A histidine sits in a loop of our target, with arginines for neighbours and, further along the surface, a nonpolar patch of proline and phenylalanine. The protein is phosphohistidine phosphatase from Flammeovirga, and we are editing an 80-residue minibinder against it. Every structure and binding outcome here comes from computational prediction, and none has been measured.

Here is the target: MKTLILIRHAEAESVYFGVEDKNRMLTQQGYAQAMHMAKRVKTGAYLPDIVFYSDAERTKTTTQVLVETLDIPEEATFEESSFYSANVGKLLDFINQRSDEADCFAIVGHNPTLTFLAEYLTGEALNPLSPADALVISFDFTSWSMVSQATGQTLSRYTGA

And here is the starting binder: MTKEEREDLLKFLELFMEWLIKYPDGVEDNDFNPDNLKKDLPEVKEVVVDFLKKVKKSKDKKEKEEFKNKAIEKLKKILL

Predicted structure:
């Protein structure tokens, strides 16, 4: 009924002298990972209506590859600065406040928080999300306000590898 | 920080430390940066940085658990 797609950004360069963390760019492999993941999402059963992404370069670029591949318009793609340092509780609050007119949306964000959120929502112990992993979680209800601990079921996990 | 924010931070740091021990690549394969802790949390940052250094050097899972337990006790005194 409701479907959430959690996406960890693709591989980014390590922090080096003169580069702030927010400005770390995707590696060449990171671009390839994002493309592979986006193609698998495109051919899958669960396409996001809306995409929200953290305000780091690595999450922005991962999102650009995704939305171009899926033909998602700019007016359905939103930068959320609060995601950069969010904990599980803040991401859960964000999810609970989404419009129920959207049946499927994606969040492009960061580990470890995305992995912790996935485990919270499904009640399962999960291997950490790898770069450009997309995890599809379904909820058997009609309101995002009902999303809570162990209310979700994992449907698919697409890798960028 | 509010009391609720302090409790939420403690919960996050406990999960993070457990995760770093459970997954061998976790120290290198995460986006959490203790430098992003607020200016008014220098004691929390110090505990987290010390833990990361100790876990990164250790190959003994039991020893890593002891580092985690000691770090959590310090964090409770600071945050609670």
């Amino acid at each position: 009924m409701k479907t959430l797609i959690l996406i960890r950004h693709a591989e980014a360069e390590s922090v080096y002298f003169g580069v702030e963390d927010k400005n770390r760019m995707l590696t060449q492999q990171g671009y390839a990972q994002a493309m592979h993941m986006a193609k698998r999402v495109k051919t899958g059963a669960y396409l996001p209506d809306i995409v929200f992404y953290s305000d780091a370069e690595r999450t922005k670029t991962t999102t650009q590859v995704l939305v171009e591949t899926l033909d998602i318009p700019e007016e359905a793609t939103f930068e959320e600065s609060s995601f950069y340092s969010a904990n599980v509780g803040k991401l859960l609050d964000f999810i609970n406040q989404r419009s129920d007119e959207a049946d499927c949306f994606a969040i492009v964000g960061h580990n470890p928080t995305l992995t912790f959120l996935a485990e919270y929502l499904t009640g399962e112990a999960l291997n950490p999300l790898s770069p450009a992993d997309a995890l599809v979680i379904s909820f058997d209800f009609t309101s995002w306000s009902m999303v809570s601990q162990a209310t979700g079921q994992t449907l698919s996990r697409y890798t960028g590898a | 920080m509010t009391k609720e924010e302090r409790e939420d931070l403690l919960k996050f740091l406990e999960l993070f430390m457990e995760w770093l021990i459970k997954y061998p690549d976790g120290v290198e394969d995460n986006d959490f940066n203790p430098d992003n802790l607020k200016k008014d949390l220098p004691e929390v940052k110090e505990v987290v940085v010390d833990f990361l250094k100790k876990v990164k050097k250790s190959k003994d899972k039991k020893e890593k658990e002891e580092f985690k337990n000691k770090a959590i006790e310090k964090l409770k005194k600071i945050l609670l």

That histidine is the target's His9, and it hydrogen-bonds with the binder's Asp31, while the binder's Asp29 pairs with target Arg8. The binder's first helix lies across target Pro112 and Phe116. We compare each design with the best so far, which we call the parent.

We begin with K45H, in the binder's third helix, where the lysine has no lasting contact with the target. This replacement is expected to help greatly, and it becomes the parent. The histidine makes no steady contact either, so nothing local explains the gain. Elsewhere, binder Glu4 gains a salt bridge to target Lys90, binder Asp8 reaches target Asn87 and Lys90, and binder Phe16 leaves target Pro112.

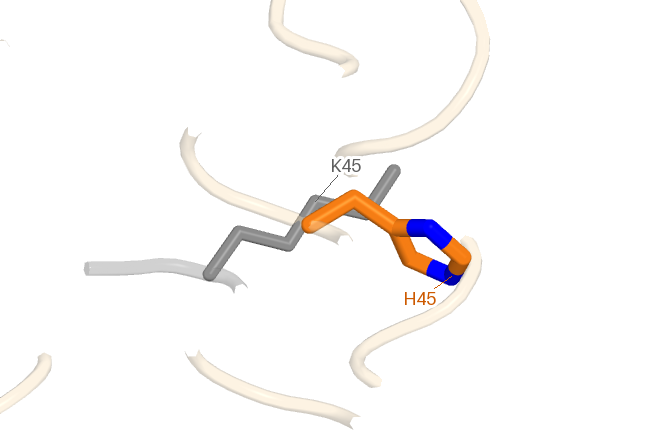
K45H, with the old side chain gray and the new one orange; target residues, blue in close-ups, are too distant to appear. Throughout, dashed lines are the polar contacts of just the one model drawn; some don't hold up in repeat predictions, and the text doesn't count them.

Next comes F12Y+K22R+Y23N. The phenylalanine rests on target Ser85 and Pro112, and the lysine meets target Phe116 and Glu119. The tyrosine lies against target Pro128 and hydrogen-bonds to Glu119 and the Leu126 backbone. The combination is expected to hurt badly, so we keep the parent. The binder can no longer be placed reliably, and we cannot single out one replacement as the cause.

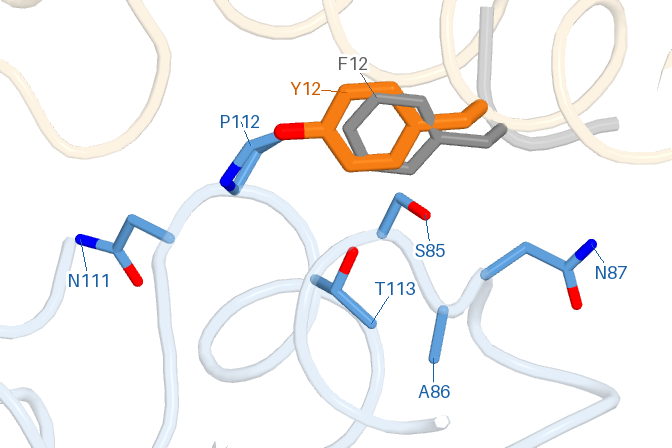
F12Y, with target residues including Ser85, Asn87 and Pro112.

E4K+F12A+K22T revisits that phenylalanine and lysine, and also changes the glutamate paired with target Lys90. Again the edits are expected to hurt a great deal, and we drop them. There is no dependable pose to inspect, though charge repulsion, lost aromatic packing and a missing salt bridge could all contribute.

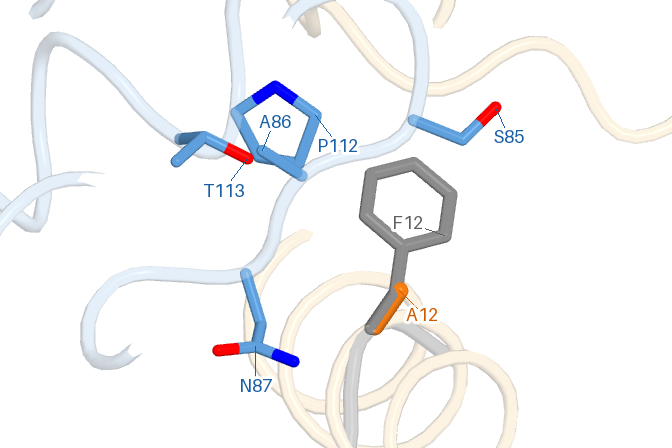
F12A laid onto the parent's pose, near target Ser85, Pro112 and Thr113.

Now take Y23F alone, at the binder tyrosine that contacts target Glu119, Leu126 and Pro128. Removing just its hydroxyl is expected to hurt severely, and the tyrosine stays. The variant's position on the target becomes uncertain. Since the ring survives, we can infer that the hydroxyl's hydrogen bonds matter here.

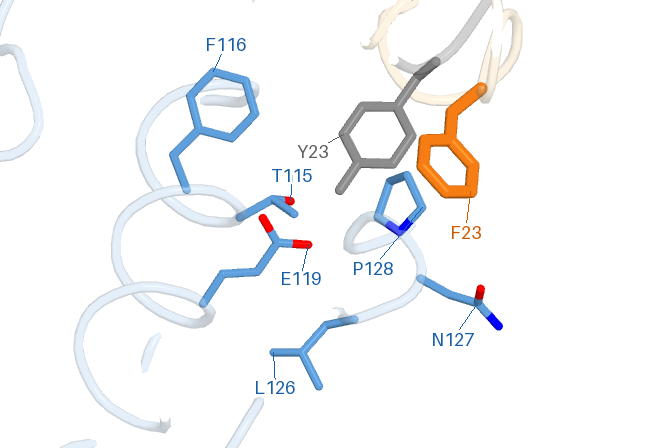
Y23F, with target Phe116, Glu119, Leu126 and Pro128 among its neighbours.

K56E reverses a charge in the third helix, at a lysine with no regular target partner. It is expected to make little difference, and the parent stands. The glutamate finds no partner either, which probably explains the indifference.

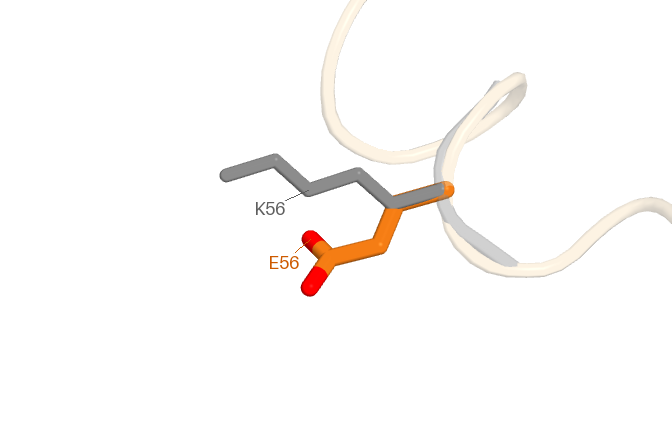
K56E, with no target residue near enough to draw.

In E4I+L15F+D31T, the original glutamate pairs with target Lys90, and the leucine nestles against target Val88, Thr113 and Phe116. The aspartate engages target Arg8, His9, His110 and Asn111. Together these replacements are expected to hurt sharply, and none is kept. No trustworthy arrangement emerges. Losing the negative charge beside the arginine is one plausible cause, but the bulkier ring or the lost glutamate may share the blame.

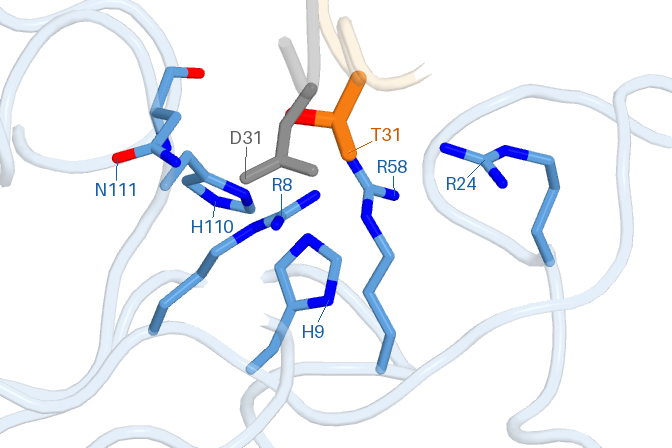
D31T laid onto the parent's pose, near target Arg8, His9, His110 and Asn111.

L20P+G26N+K68M changes the first helix, the following loop and the fourth helix, at residues that have no steady hold on the target. This set is expected to help, and it joins K45H in the new parent. Binder Asn26 now rests against target Pro128, while the proline and methionine stay off the interface. The binder's Leu15, Tyr23 and Asp29 also gain packing against target Asn87, Thr115 and Arg8, respectively. The loop may be better seated, though the credit belongs to the set as a whole.

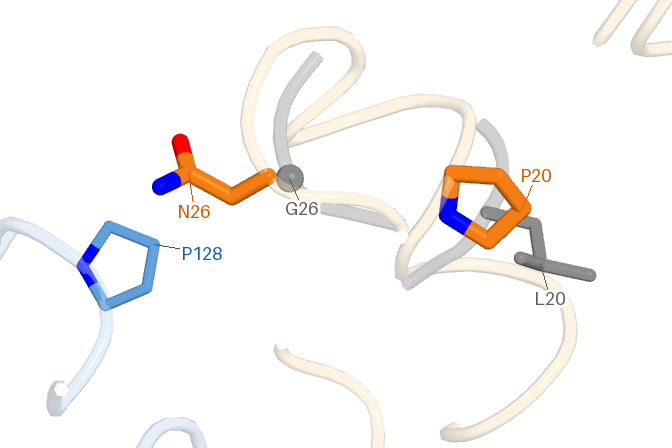
G26N and L20P, shown with target Pro128.

With N30S we alter a loop asparagine that only grazes target Asn111 and Pro112. Predicted binding is essentially unchanged, so we keep the asparagine. Serine brushes the same pair, and binder Leu15 slips off target Pro112. Apparently this side chain contributes little, despite lying between the two aspartates.

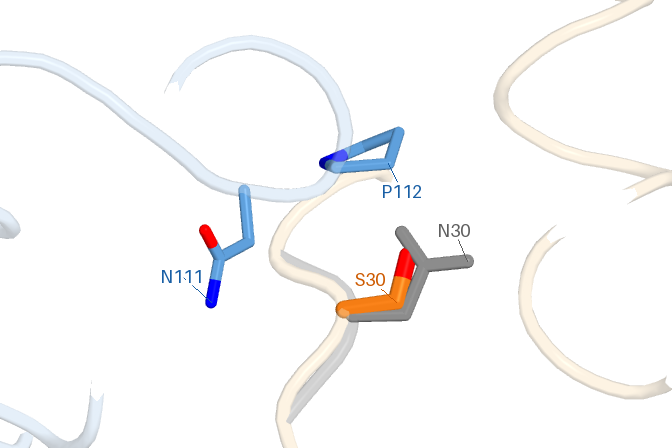
N30S beside target Asn111 and Pro112.

L15I reshapes the leucine that touches target Asn87, Val88, Pro112, Thr113 and Phe116. The swap is expected neither to help nor to hurt, and leucine remains. Isoleucine keeps Pro112, Thr113 and Phe116 as partners, while binder Phe12 picks up target Asn87. The patch seems to accept either branched hydrocarbon.

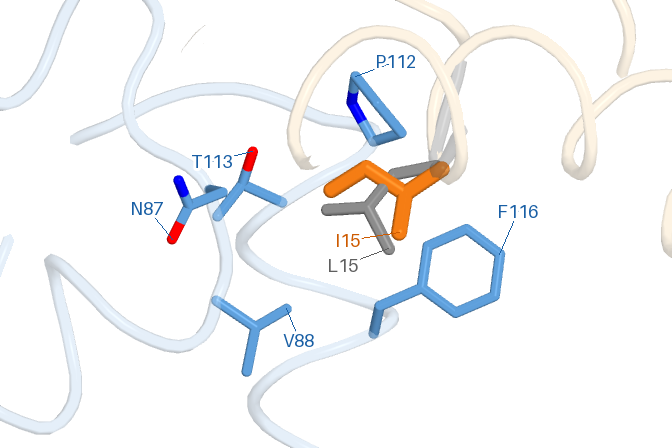
L15I among target Asn87, Val88, Pro112, Thr113 and Phe116.

N36M takes us to the second helix, where the asparagine leans on target Asp21 and hydrogen-bonds to target Tyr84. The expected effect is neutral, leaving the parent in place. Methionine packs against both residues without that hydrogen bond, which suggests the bond is dispensable.

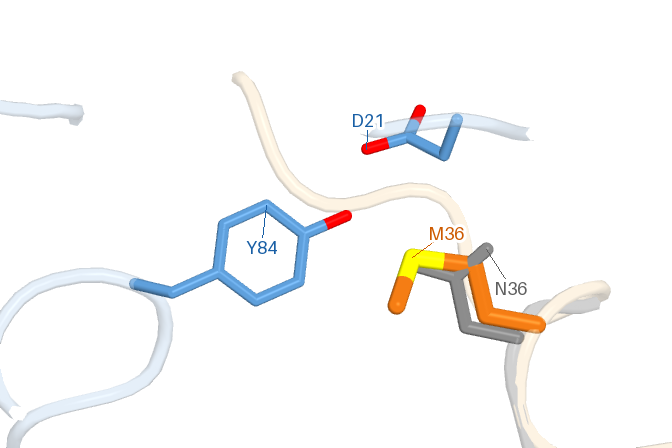
N36M with target Asp21 and Tyr84.

What about N36I, at the same asparagine beside target Asp21 and Tyr84? No real change is expected, and we do not adopt it. Isoleucine also touches both, so there appears to be room for a branched side chain.

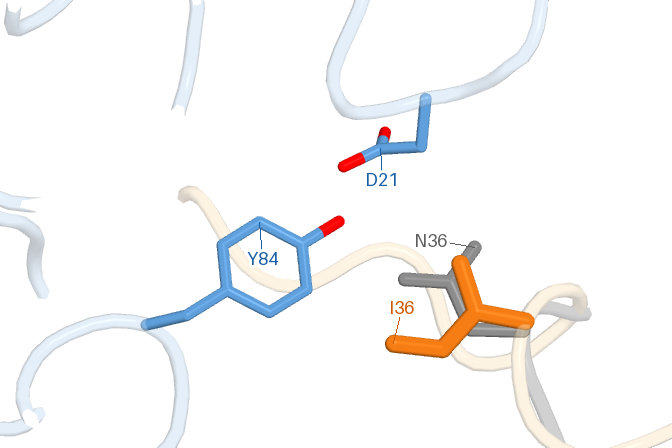
N36I next to target Asp21 and Tyr84.

F12Y+D29I+D31L replaces the phenylalanine on target Ser85 and Pro112, along with both aspartates, which between them hold target Arg8, His9, His110 and Asn111. This design is expected to hurt binding heavily and is set aside. In the binder, Tyr12 retains only target Ser85, Ile29 loses steady contact, and Leu31 keeps only target Asn111. Binder Glu28 takes over a salt bridge to target Arg8, evidently without making up the loss. Hydrocarbons cannot reproduce the aspartates' charged network, which is a likely reason, although the tyrosine may contribute too.

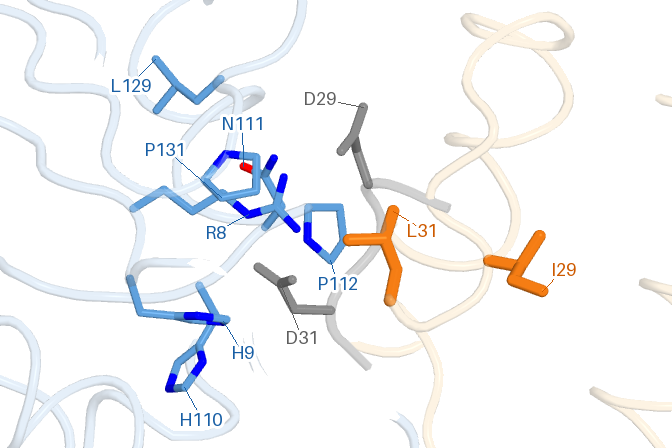
D31L and D29I, with target residues including Arg8, His9, His110 and Asn111.

Consider L15E+Y23S+N36L. The leucine sits on the nonpolar patch, the tyrosine meets target Thr115, Phe116, Glu119 and Pro128, and the asparagine meets target Asp21 and Tyr84. These edits are expected to hurt substantially, so the parent continues. Binder Glu15 hydrogen-bonds to the backbone of target Val88 but gives up Pro112 and Thr113. Binder Ser23 scarcely reaches target Pro128, while Leu36 keeps both of its target neighbours. Given the tolerance we have seen at position 36, the other two replacements are the likelier causes.

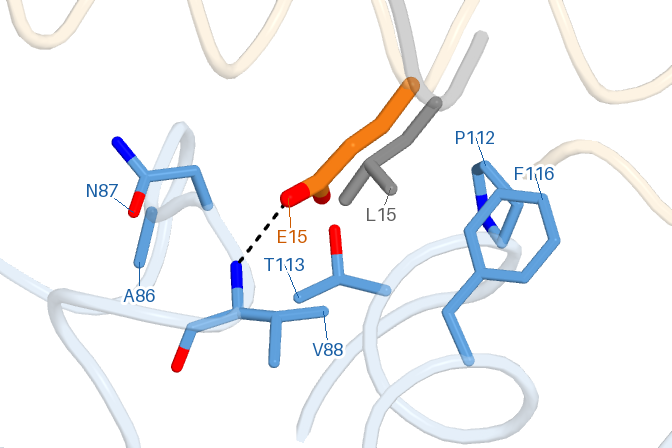
L15E, with target residues including Val88, Pro112, Thr113 and Phe116.

N36S shortens the asparagine that contacts target Asp21 and Tyr84. Binding is expected to stay about level, and the parent is retained. Serine hardly reaches either residue, suggesting that even the packing here counts for little.

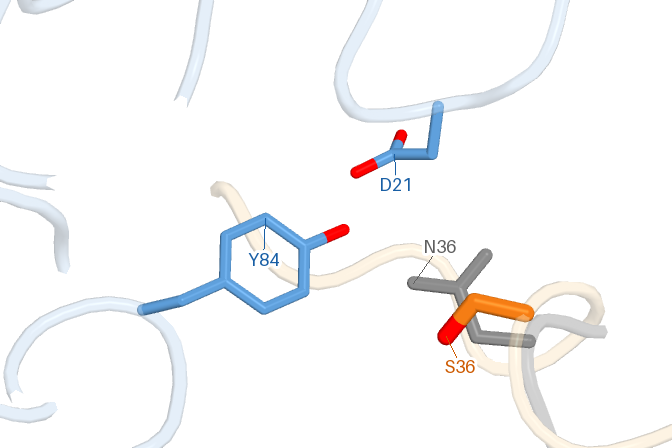
N36S alongside target Asp21 and Tyr84.

E18F changes a first-helix glutamate that lies against target Phe116. It is expected to have no appreciable effect, and the glutamate stays. Phenylalanine touches the same target ring and finds no new partner, perhaps because other binder residues already cover that spot.

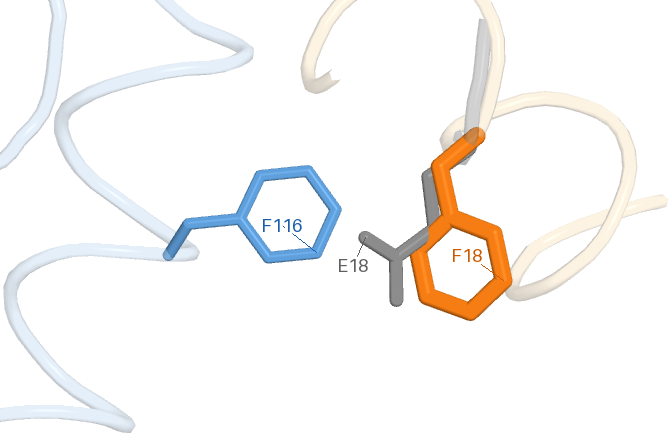
E18F with target Phe116.

Our best design is therefore L20P+G26N+K45H+K68M, which is predicted to bind far better than the start.

Its sequence is: MTKEEREDLLKFLELFMEWPIKYPDNVEDNDFNPDNLKKDLPEVHEVVVDFLKKVKKSKDKKEKEEFMNKAIEKLKKILL

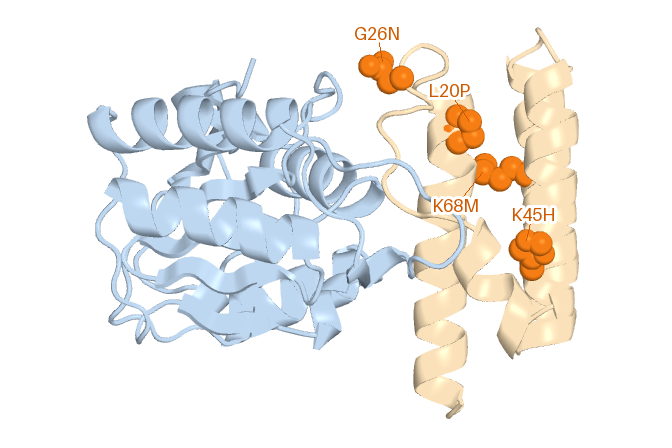
The whole final complex, with the target pale blue, the binder pale orange and the side chains that differ from the start as orange spheres.

So what does this target want? The predictions favor a binder loop with aspartates at 29 and 31, facing target Arg8, His9 and Asn111. They favor nonpolar side chains on the first helix, namely Phe12, leucine or isoleucine at 15, and Trp19, over the patch around target Pro112 and Phe116. They also favor binder Lys22 and Tyr23 beside target Glu119. The case for the tyrosine's hydroxyl comes from a single replacement, whereas the other preferences rest mostly on combined edits or, for Trp19, on contacts alone.

Binder His45 is worth keeping, though its benefit is unexplained, as is the set of Pro20, Asn26 and Met68. Binder positions 18, 30, 36 and 56 tolerate the replacements tried, without gain. The predictions warn against removing the hydroxyl at 23, and against combinations that strip the loop of its aspartates, replace Phe12, or put a charge or a bulky ring at 15.